Mutating a nanobody against a Paenibacillus phosphopantetheine-binding protein

Here is our target, a phosphopantetheine-binding protein from Paenibacillus, or possibly one domain of it: MGKNEILRVLEEIAEFEEEIVLEMDLKNDLEFDSLMYIDLAVKIKKITGREISAFELSNFNKVGDIVEFVGSLQK

And here is our starting binder, a nanobody: EVQLVESGGGLVQAGESLRLSCAASGSTFGISRMGWYRQPPGKQREGVAAIKADGLLLYAESVKGRFAISKANAKNTVYLQMNSLRPEDTAVYYCKVFQRGRSYWGQGTQVTVSS

Co-folded model of the target and the binder:
Amino acid sequence: MGKNEILRVLEEIAEFEEEIVLEMDLKNDLEFDSLMYIDLAVKIKKITGREISAFELSNFNKVGDIVEFVGSLQK
Amino acid sequence: EVQLVESGGGLVQAGESLRLSCAASGSTFGISRMGWYRQPPGKQREGVAAIKADGLLLYAESVKGRFAISKANAKNTVYLQMNSLRPEDTAVYYCKVFQRGRSYWGQGTQVTVSS
């Protein structure tokens, strides 16, 4: 499903040793920085065909928010 | 653990170029990303450019087309070529290495671009 794909992308970008869960905070738990949001934007475009800026992505707080957003693009 | 040494900062005039280097030493196995961040005066630190182990290059929009990141793999050294410098590029530039889920930062090198 699209949920599993975006979670795998986030795990790759963050290089987190443990499983990422939806409640995790992108900045505080996964240490996302501006370049990681750029990386994520590139991968979201590859998955969905839709453009989104790194700045827009940085407004999301939780992993679950990103998963829900990406799912909404793939309707 | 990894140690980082930046060099190449300085004072230049707008339109000129500088090349920063960052050498990683010590326990360098498993480095997945090396890059440059900058902190302009009175502002938060922001990402500038990074190179991932798979060769993917990432650039902030404000520097795309002007800055080029590269890596000498045998030396674990990353370079930032900064062309067409502008006063707004003035900042302390930090090298960052991401290794096995941890970030390591250099001490920073000052870049000042006068108009």

The site is strongly acidic. The target's loops present Glu15, Glu17, Glu31 and Asp33, while a helical stretch carries Ser34, Leu35, Met36, Ile38, Asp39, Val42 and Lys43. At the outset, the binder's Lys96 and Lys52 form salt bridges with the target's Asp33 and Asp39, respectively.

All the structures and binding effects I describe come from computation and would need experiments to confirm them. We number residues sequentially along each chain, without an antibody scheme. Every mutation is in the binder, and each design is compared with its parent, the best design up to that point.

1. We begin with p.Ser103His in CDR3, where the serine makes no lasting contact with the target. The variant's predicted binding parallels the parent's. Histidine only grazes the target's Glu31, Asp33 and Met36, apparently too lightly to matter, so we keep serine.

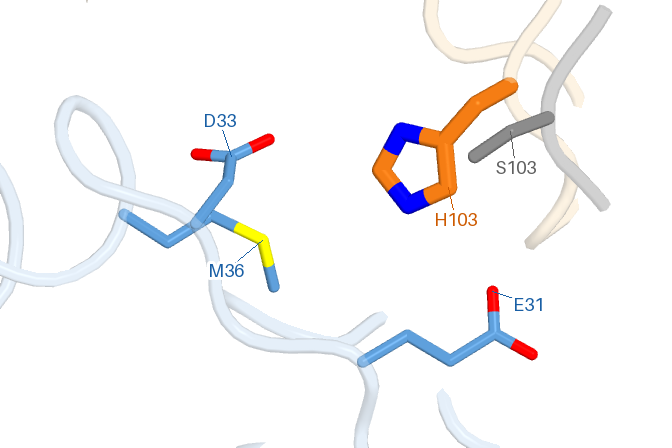
Here is p.Ser103His near the target's Glu31, Asp33 and Met36, with the old side chain gray, the new one orange and target residues blue. In every panel, a dashed line is a polar contact in that particular model; a bond that most other predictions lack is treated as absent in the text.

2. Next comes p.Tyr59Ile in CDR2, replacing a tyrosine that just brushes the target's Ile38. Think of this mutation as a predicted upgrade to binding. Isoleucine brushes the same residue, so the contacts leave the gain unexplained. This design becomes the parent.

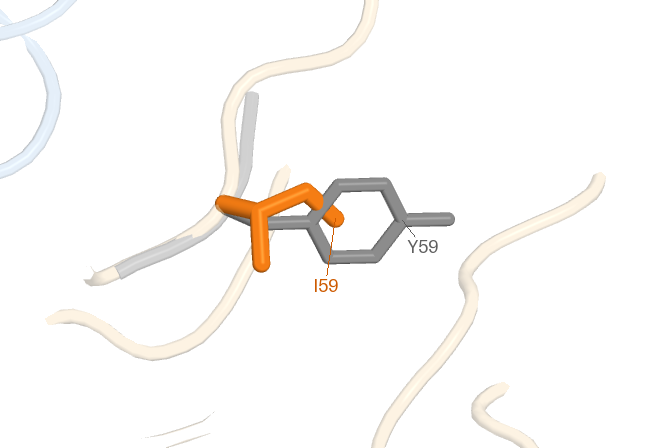
This is p.Tyr59Ile, with no target residue near enough to draw.

3. Now take p.Lys52Phe in CDR2. The lysine pairs with the target's Asp39 while lying near the like-charged Lys43. The modelled complex holds together far less tightly than the parent's. No reliable binding arrangement emerges, perhaps because a bulky, uncharged ring cannot pair with either charge. We keep lysine.

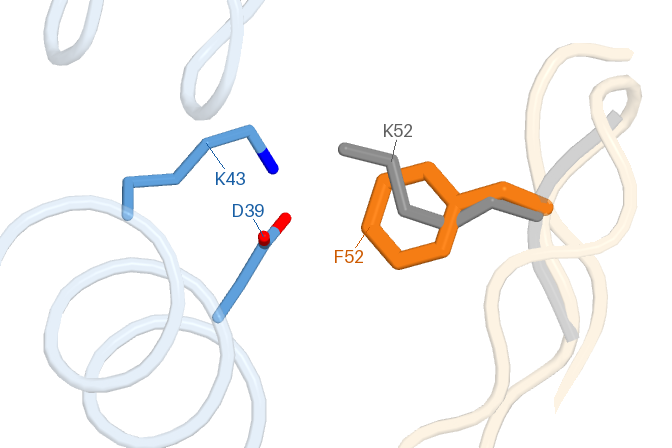
The p.Lys52Phe variant is overlaid on the earlier design's pose, beside the target's Asp39 and Lys43.

4. With p.Lys52Asp, we reverse the charge of that same partner of the target's Asp39. Predicted binding matches the parent's. Aspartate sits near the like-charged Asp39 but bridges to the target's Lys43, as does the binder's Asp54. The binder's Arg33 picks up Asp39 and its Leu56 meets Val42, while contacts with the target's Ser34 and Leu35 are lost. The interface seems to rearrange into an even trade, and the parent stays.

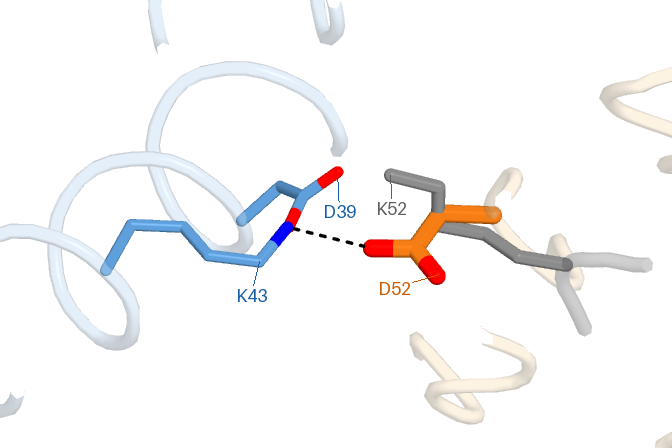
We see p.Lys52Asp with the target's Asp39 and Lys43.

5. Here we combine p.Arg33Tyr in CDR1, p.Leu56Lys in CDR2 and p.Gly101Asn in CDR3. The arginine hydrogen-bonds to the target's Ile13 backbone and lies against Met36. The leucine skims the target's Asp39 and Lys43, and the glycine skims Glu15. Count this set as a large downgrade to predicted binding. The variant has no dependable placement on the target. Losing the arginine's hydrogen bond is a plausible cause, but we cannot separate the mutations, and we keep none.

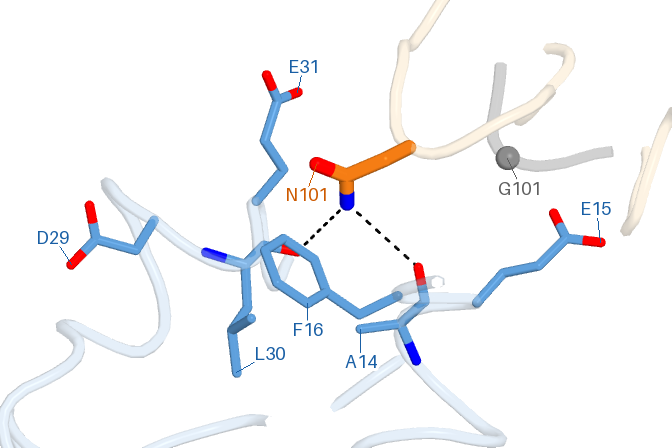
This view shows p.Gly101Asn with the target's Ala14, Glu15, Phe16, Asp29, Leu30 and Glu31.

6. We turn to p.Phe98His in CDR3, whose phenylalanine rests against the target's Ala14 and Glu15. The complex is predicted to be about as tight as the parent's. Histidine retains only the Glu15 contact, which suggests that the one with Ala14 contributes little. The parent is unchanged.

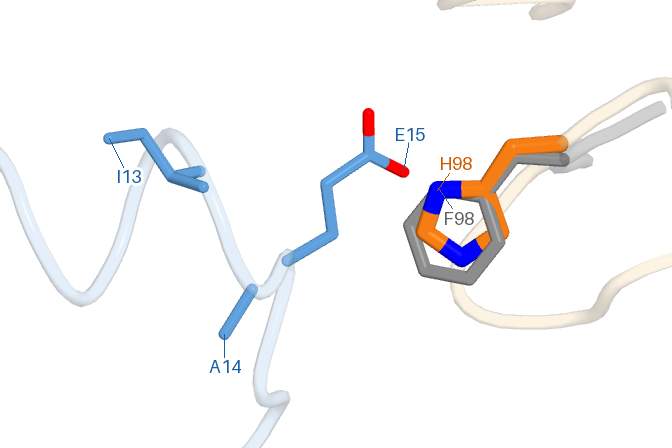
Here p.Phe98His appears with the target's Ile13, Ala14 and Glu15.

7. This design joins p.Phe29Ser in CDR1, p.Ala53Arg in CDR2 and p.Phe98Arg. Of the old residues, only Phe98 steadily touches the target, at Ala14 and Glu15. In predicted binding, the variant outperforms the parent. Arg98 hydrogen-bonds to the target's Ala14 backbone and forms a salt bridge with Glu31, while Ser29 and Arg53 make no persistent contact. A long, positive side chain suits this acidic patch and is the likeliest explanation, though it is never tested alone. All three mutations go forward.

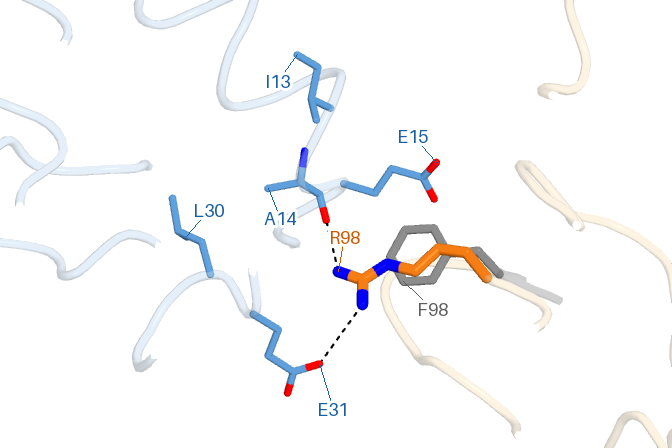
We see p.Phe98Arg among the target's Ile13, Ala14, Glu15, Leu30 and Glu31.

8. Consider p.Arg100His in CDR3, where the arginine only just reaches the target's Glu17. Think of it as neutral for computed binding. Histidine makes the same faint contact, so the arginine's charge probably does little here. We stay with the parent.

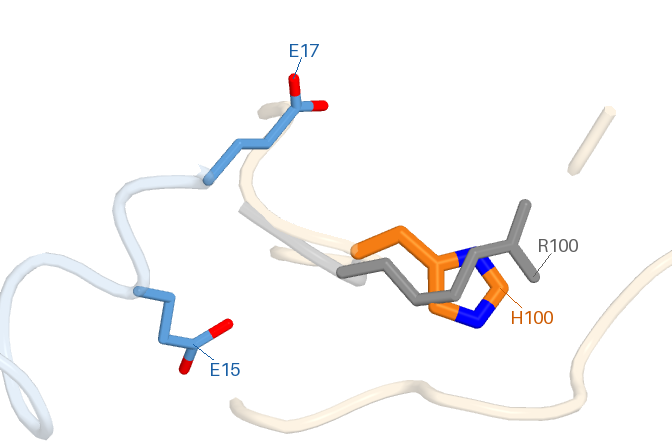
This is p.Arg100His near the target's Glu15 and Glu17.

9. Now we pair p.Ser32Asp in CDR1 with p.Gly101Asp. The serine hydrogen-bonds to the target's Glu15, which the glycine lightly touches. The resulting complex is predicted to be much weaker than the parent's. Asp32 presses against the target's Glu15, and Asp101 against Glu17. Repulsion between these negative charges is the likely cost, and we drop both mutations.

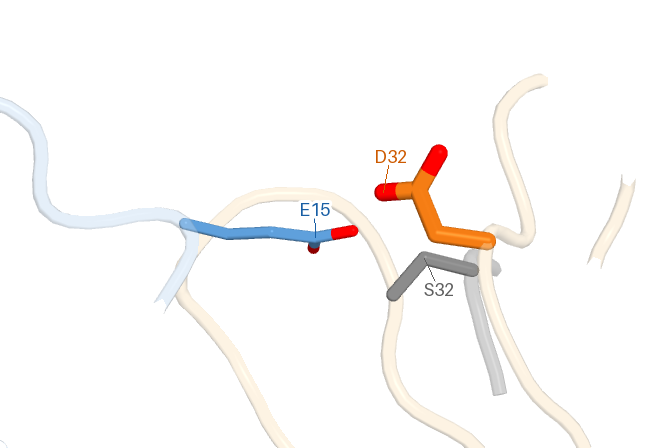
Here is p.Ser32Asp beside the target's Glu15.

10. At the same positions, both facing the target's Glu15, we try p.Ser32Gly and p.Gly101Asn. The variant's computed binding is level with the parent's. Gly32 loses the serine's hydrogen bond, but Asn101 lies against the target's Phe16 and hydrogen-bonds to the Glu17 backbone. The backbones of the binder's Arg33 and Arg53 also bond to Glu15. Gains and losses may cancel, and the parent stands. Asn101 is tolerated here, which points toward the other mutations in design 5.

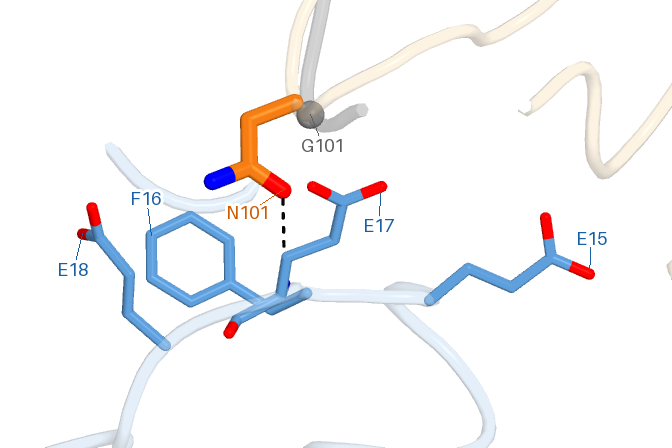
The old binder is overlaid on the new pose to show p.Gly101Asn with the target's Glu15, Phe16, Glu17 and Glu18.

11. Next is p.Gly101Asp by itself, replacing the glycine that skims the target's Glu15. Read this one as a predicted downgrade. Aspartate again sits against the target's Glu17. Since the similarly sized asparagine is tolerated in design 10, charge is the probable culprit. The loss is smaller than in design 9, suggesting that Asp32 adds its own penalty. Glycine stays.

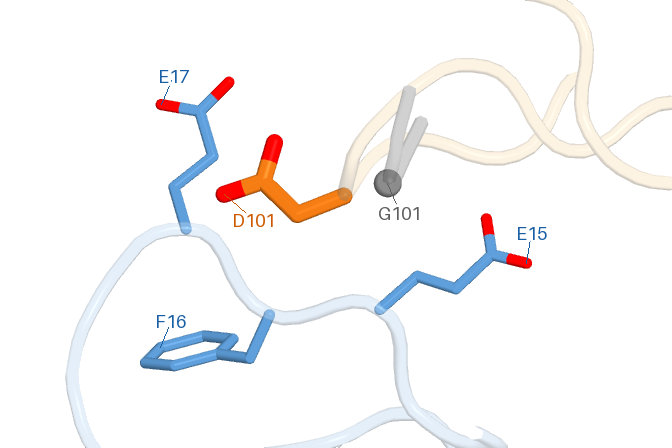
This view shows p.Gly101Asp with the target's Glu15, Phe16 and Glu17.

12. We now combine p.Ser32Arg, p.Ile59Tyr and p.Arg100Pro. The serine hydrogen-bonds to the target's Glu15, while the isoleucine and arginine graze Ile38 and Glu17, respectively. The modelled complex is less tight than the parent's. Arg32 meets Glu15 without a salt bridge, Tyr59 brushes the target's Leu35 and Ile38, and Pro100 rests on Glu17. The binder's Arg33 also loses its bond to the target's Ile13. That loss, or undoing the gain of design 2, could be responsible. We keep the parent.

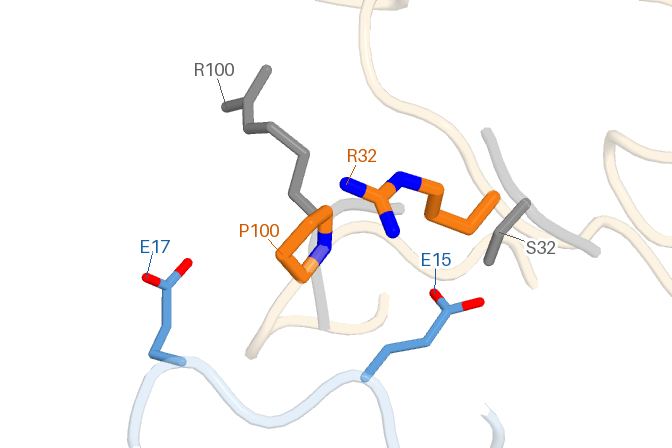
Here are p.Ser32Arg and p.Arg100Pro with the target's Glu15 and Glu17.

13. Take p.Leu58Pro in CDR2, where leucine nestles against the target's Leu35, Ile38 and Asp39. Predicted binding falls far below the parent's. Proline touches the target's Ile38 and Val42, leaving Asp39 to the binder's Arg33 and Leu57. It probably covers this largely hydrophobic surface less well, and its ring may distort the binder's backbone. Leucine remains.

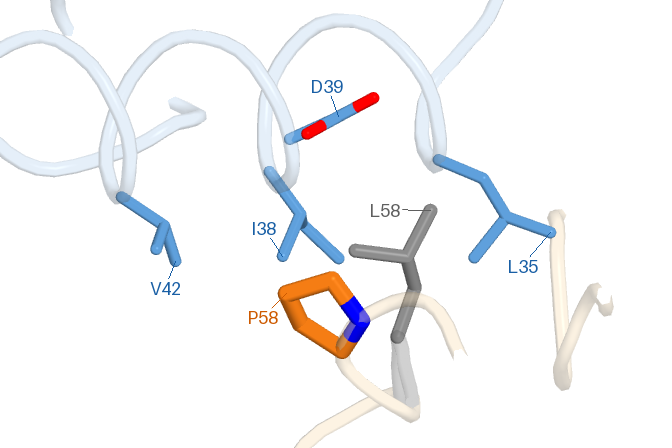
We see p.Leu58Pro with the target's Leu35, Ile38, Asp39 and Val42.

14. This design brings together p.Ser32Arg, p.Leu56Met and p.Arg100Ile. The serine bonds to the target's Glu15, the leucine skims Asp39 and Lys43, and the arginine skims Glu17. Think of the trio as an upgrade to predicted binding. Arg32 lies against Glu15, Met56 against the target's Asp39 and Val42, and Ile100 against Glu15 and Glu17. The binder's Arg98 and the backbone of its Gly101 gain hydrogen bonds to the Glu15 backbone. A closer fit on both sides of the site may explain the gain, though no single mutation can claim it. This is our new parent.

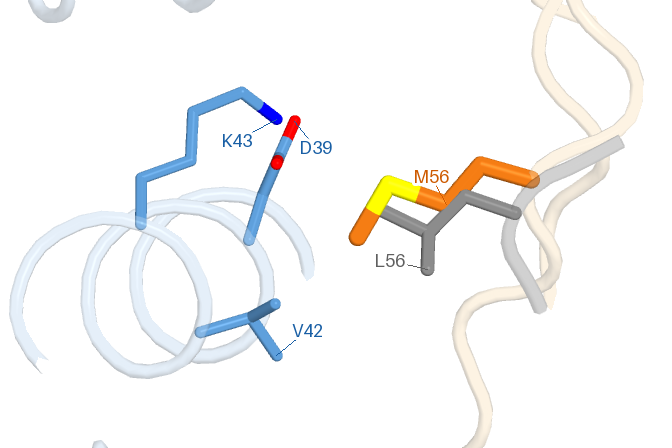
Here p.Leu56Met appears with the target's Asp39, Val42 and Lys43.

15. With p.Arg32Ala, we trim the arginine lying against the target's Glu15. The complex is expected to be as tight as the parent's. Alanine still touches Glu15, so the arginine's length and charge seem dispensable. The parent keeps its place.

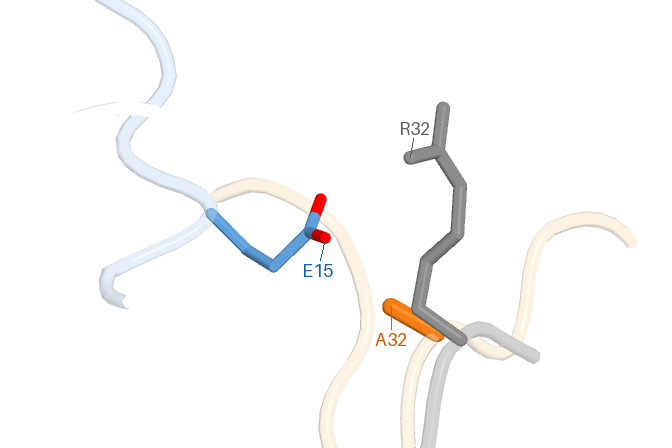
This is p.Arg32Ala next to the target's Glu15.

16. Now p.Arg32Ala comes with p.Ile100Pro. Both old residues contact the target's Glu15, and the isoleucine also contacts Glu17. The variant's predicted binding surpasses the parent's. Ala32 holds the Glu15 contact, while Pro100 only grazes the two glutamates. Since alanine alone is neutral, proline appears to make the difference in this background. Its contacts don't explain why; it may stiffen CDR3 in a useful shape, although that evidently does not rescue design 12. We carry both forward.

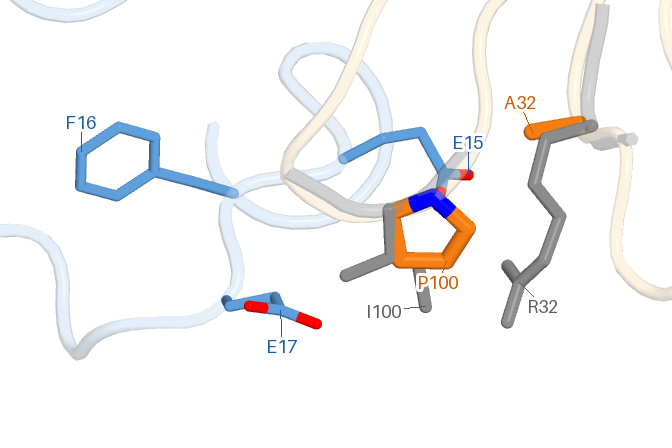
We see p.Ile100Pro and p.Arg32Ala with the target's Glu15, Phe16 and Glu17.

17. We try p.Ala32Lys, replacing the alanine that touches the target's Glu15. Regard this as a downgrade to computed binding. Lysine touches Glu15 but, like arginine, forms no salt bridge. Arginine and alanine perform alike in design 15, so size and charge alone do not explain the loss. We keep alanine.

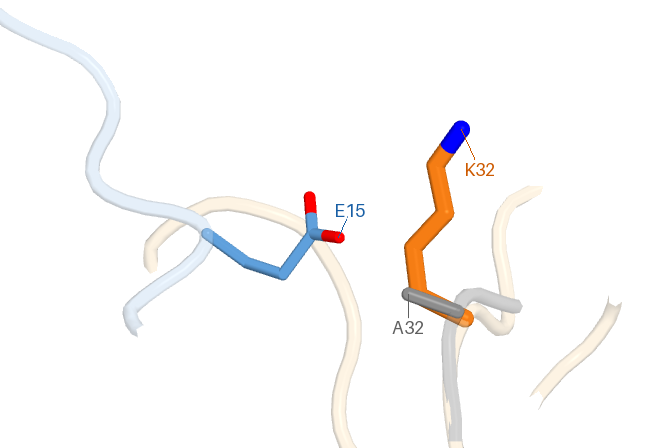
Here is p.Ala32Lys beside the target's Glu15.

Our best overall is design 16, which carries p.Phe29Ser, p.Ser32Ala, p.Ala53Arg, p.Leu56Met, p.Tyr59Ile, p.Phe98Arg and p.Arg100Pro. It is predicted to bind far better than the starting nanobody, with moderate confidence in the modelled interface.

Its sequence is: EVQLVESGGGLVQAGESLRLSCAASGSTSGIARMGWYRQPPGKQREGVAAIKRDGMLLIAESVKGRFAISKANAKNTVYLQMNSLRPEDTAVYYCKVRQPGRSYWGQGTQVTVSS

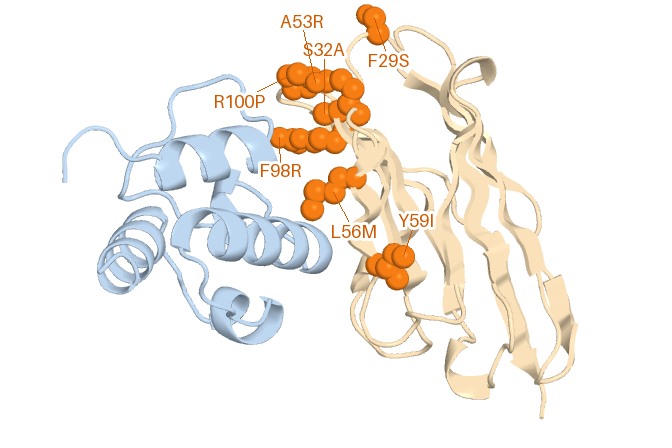
The whole final complex has the target in pale blue, the binder in pale orange, and side chains that differ from the start as orange spheres.

So what does this target want? The predictions favor positive side chains that can reach a partner: the binder's Lys96 at the target's Asp33, Arg98 at Glu31 and the Ala14 and Glu15 backbone, and Arg33 at the Ile13 backbone. Binder position 52 appears to need a charge, with lysine pairing with the target's Asp39 or aspartate with Lys43. The framework's Tyr37 and Gly47, never mutated here, hydrogen-bond to the target's Asp33 and Ser34, respectively.

Along the target's helix, the predictions favor hydrophobic binder residues: Leu58 over Leu35, Met56 over Val42, though it arrives with other mutations, and isoleucine at 59. Facing the target's Glu15 and Glu17, they favor the compact combination of Ala32, Pro100 and Gly101. They argue against aspartate at binder position 101 and probably 32, lysine at 32, phenylalanine at 52 and proline at 58.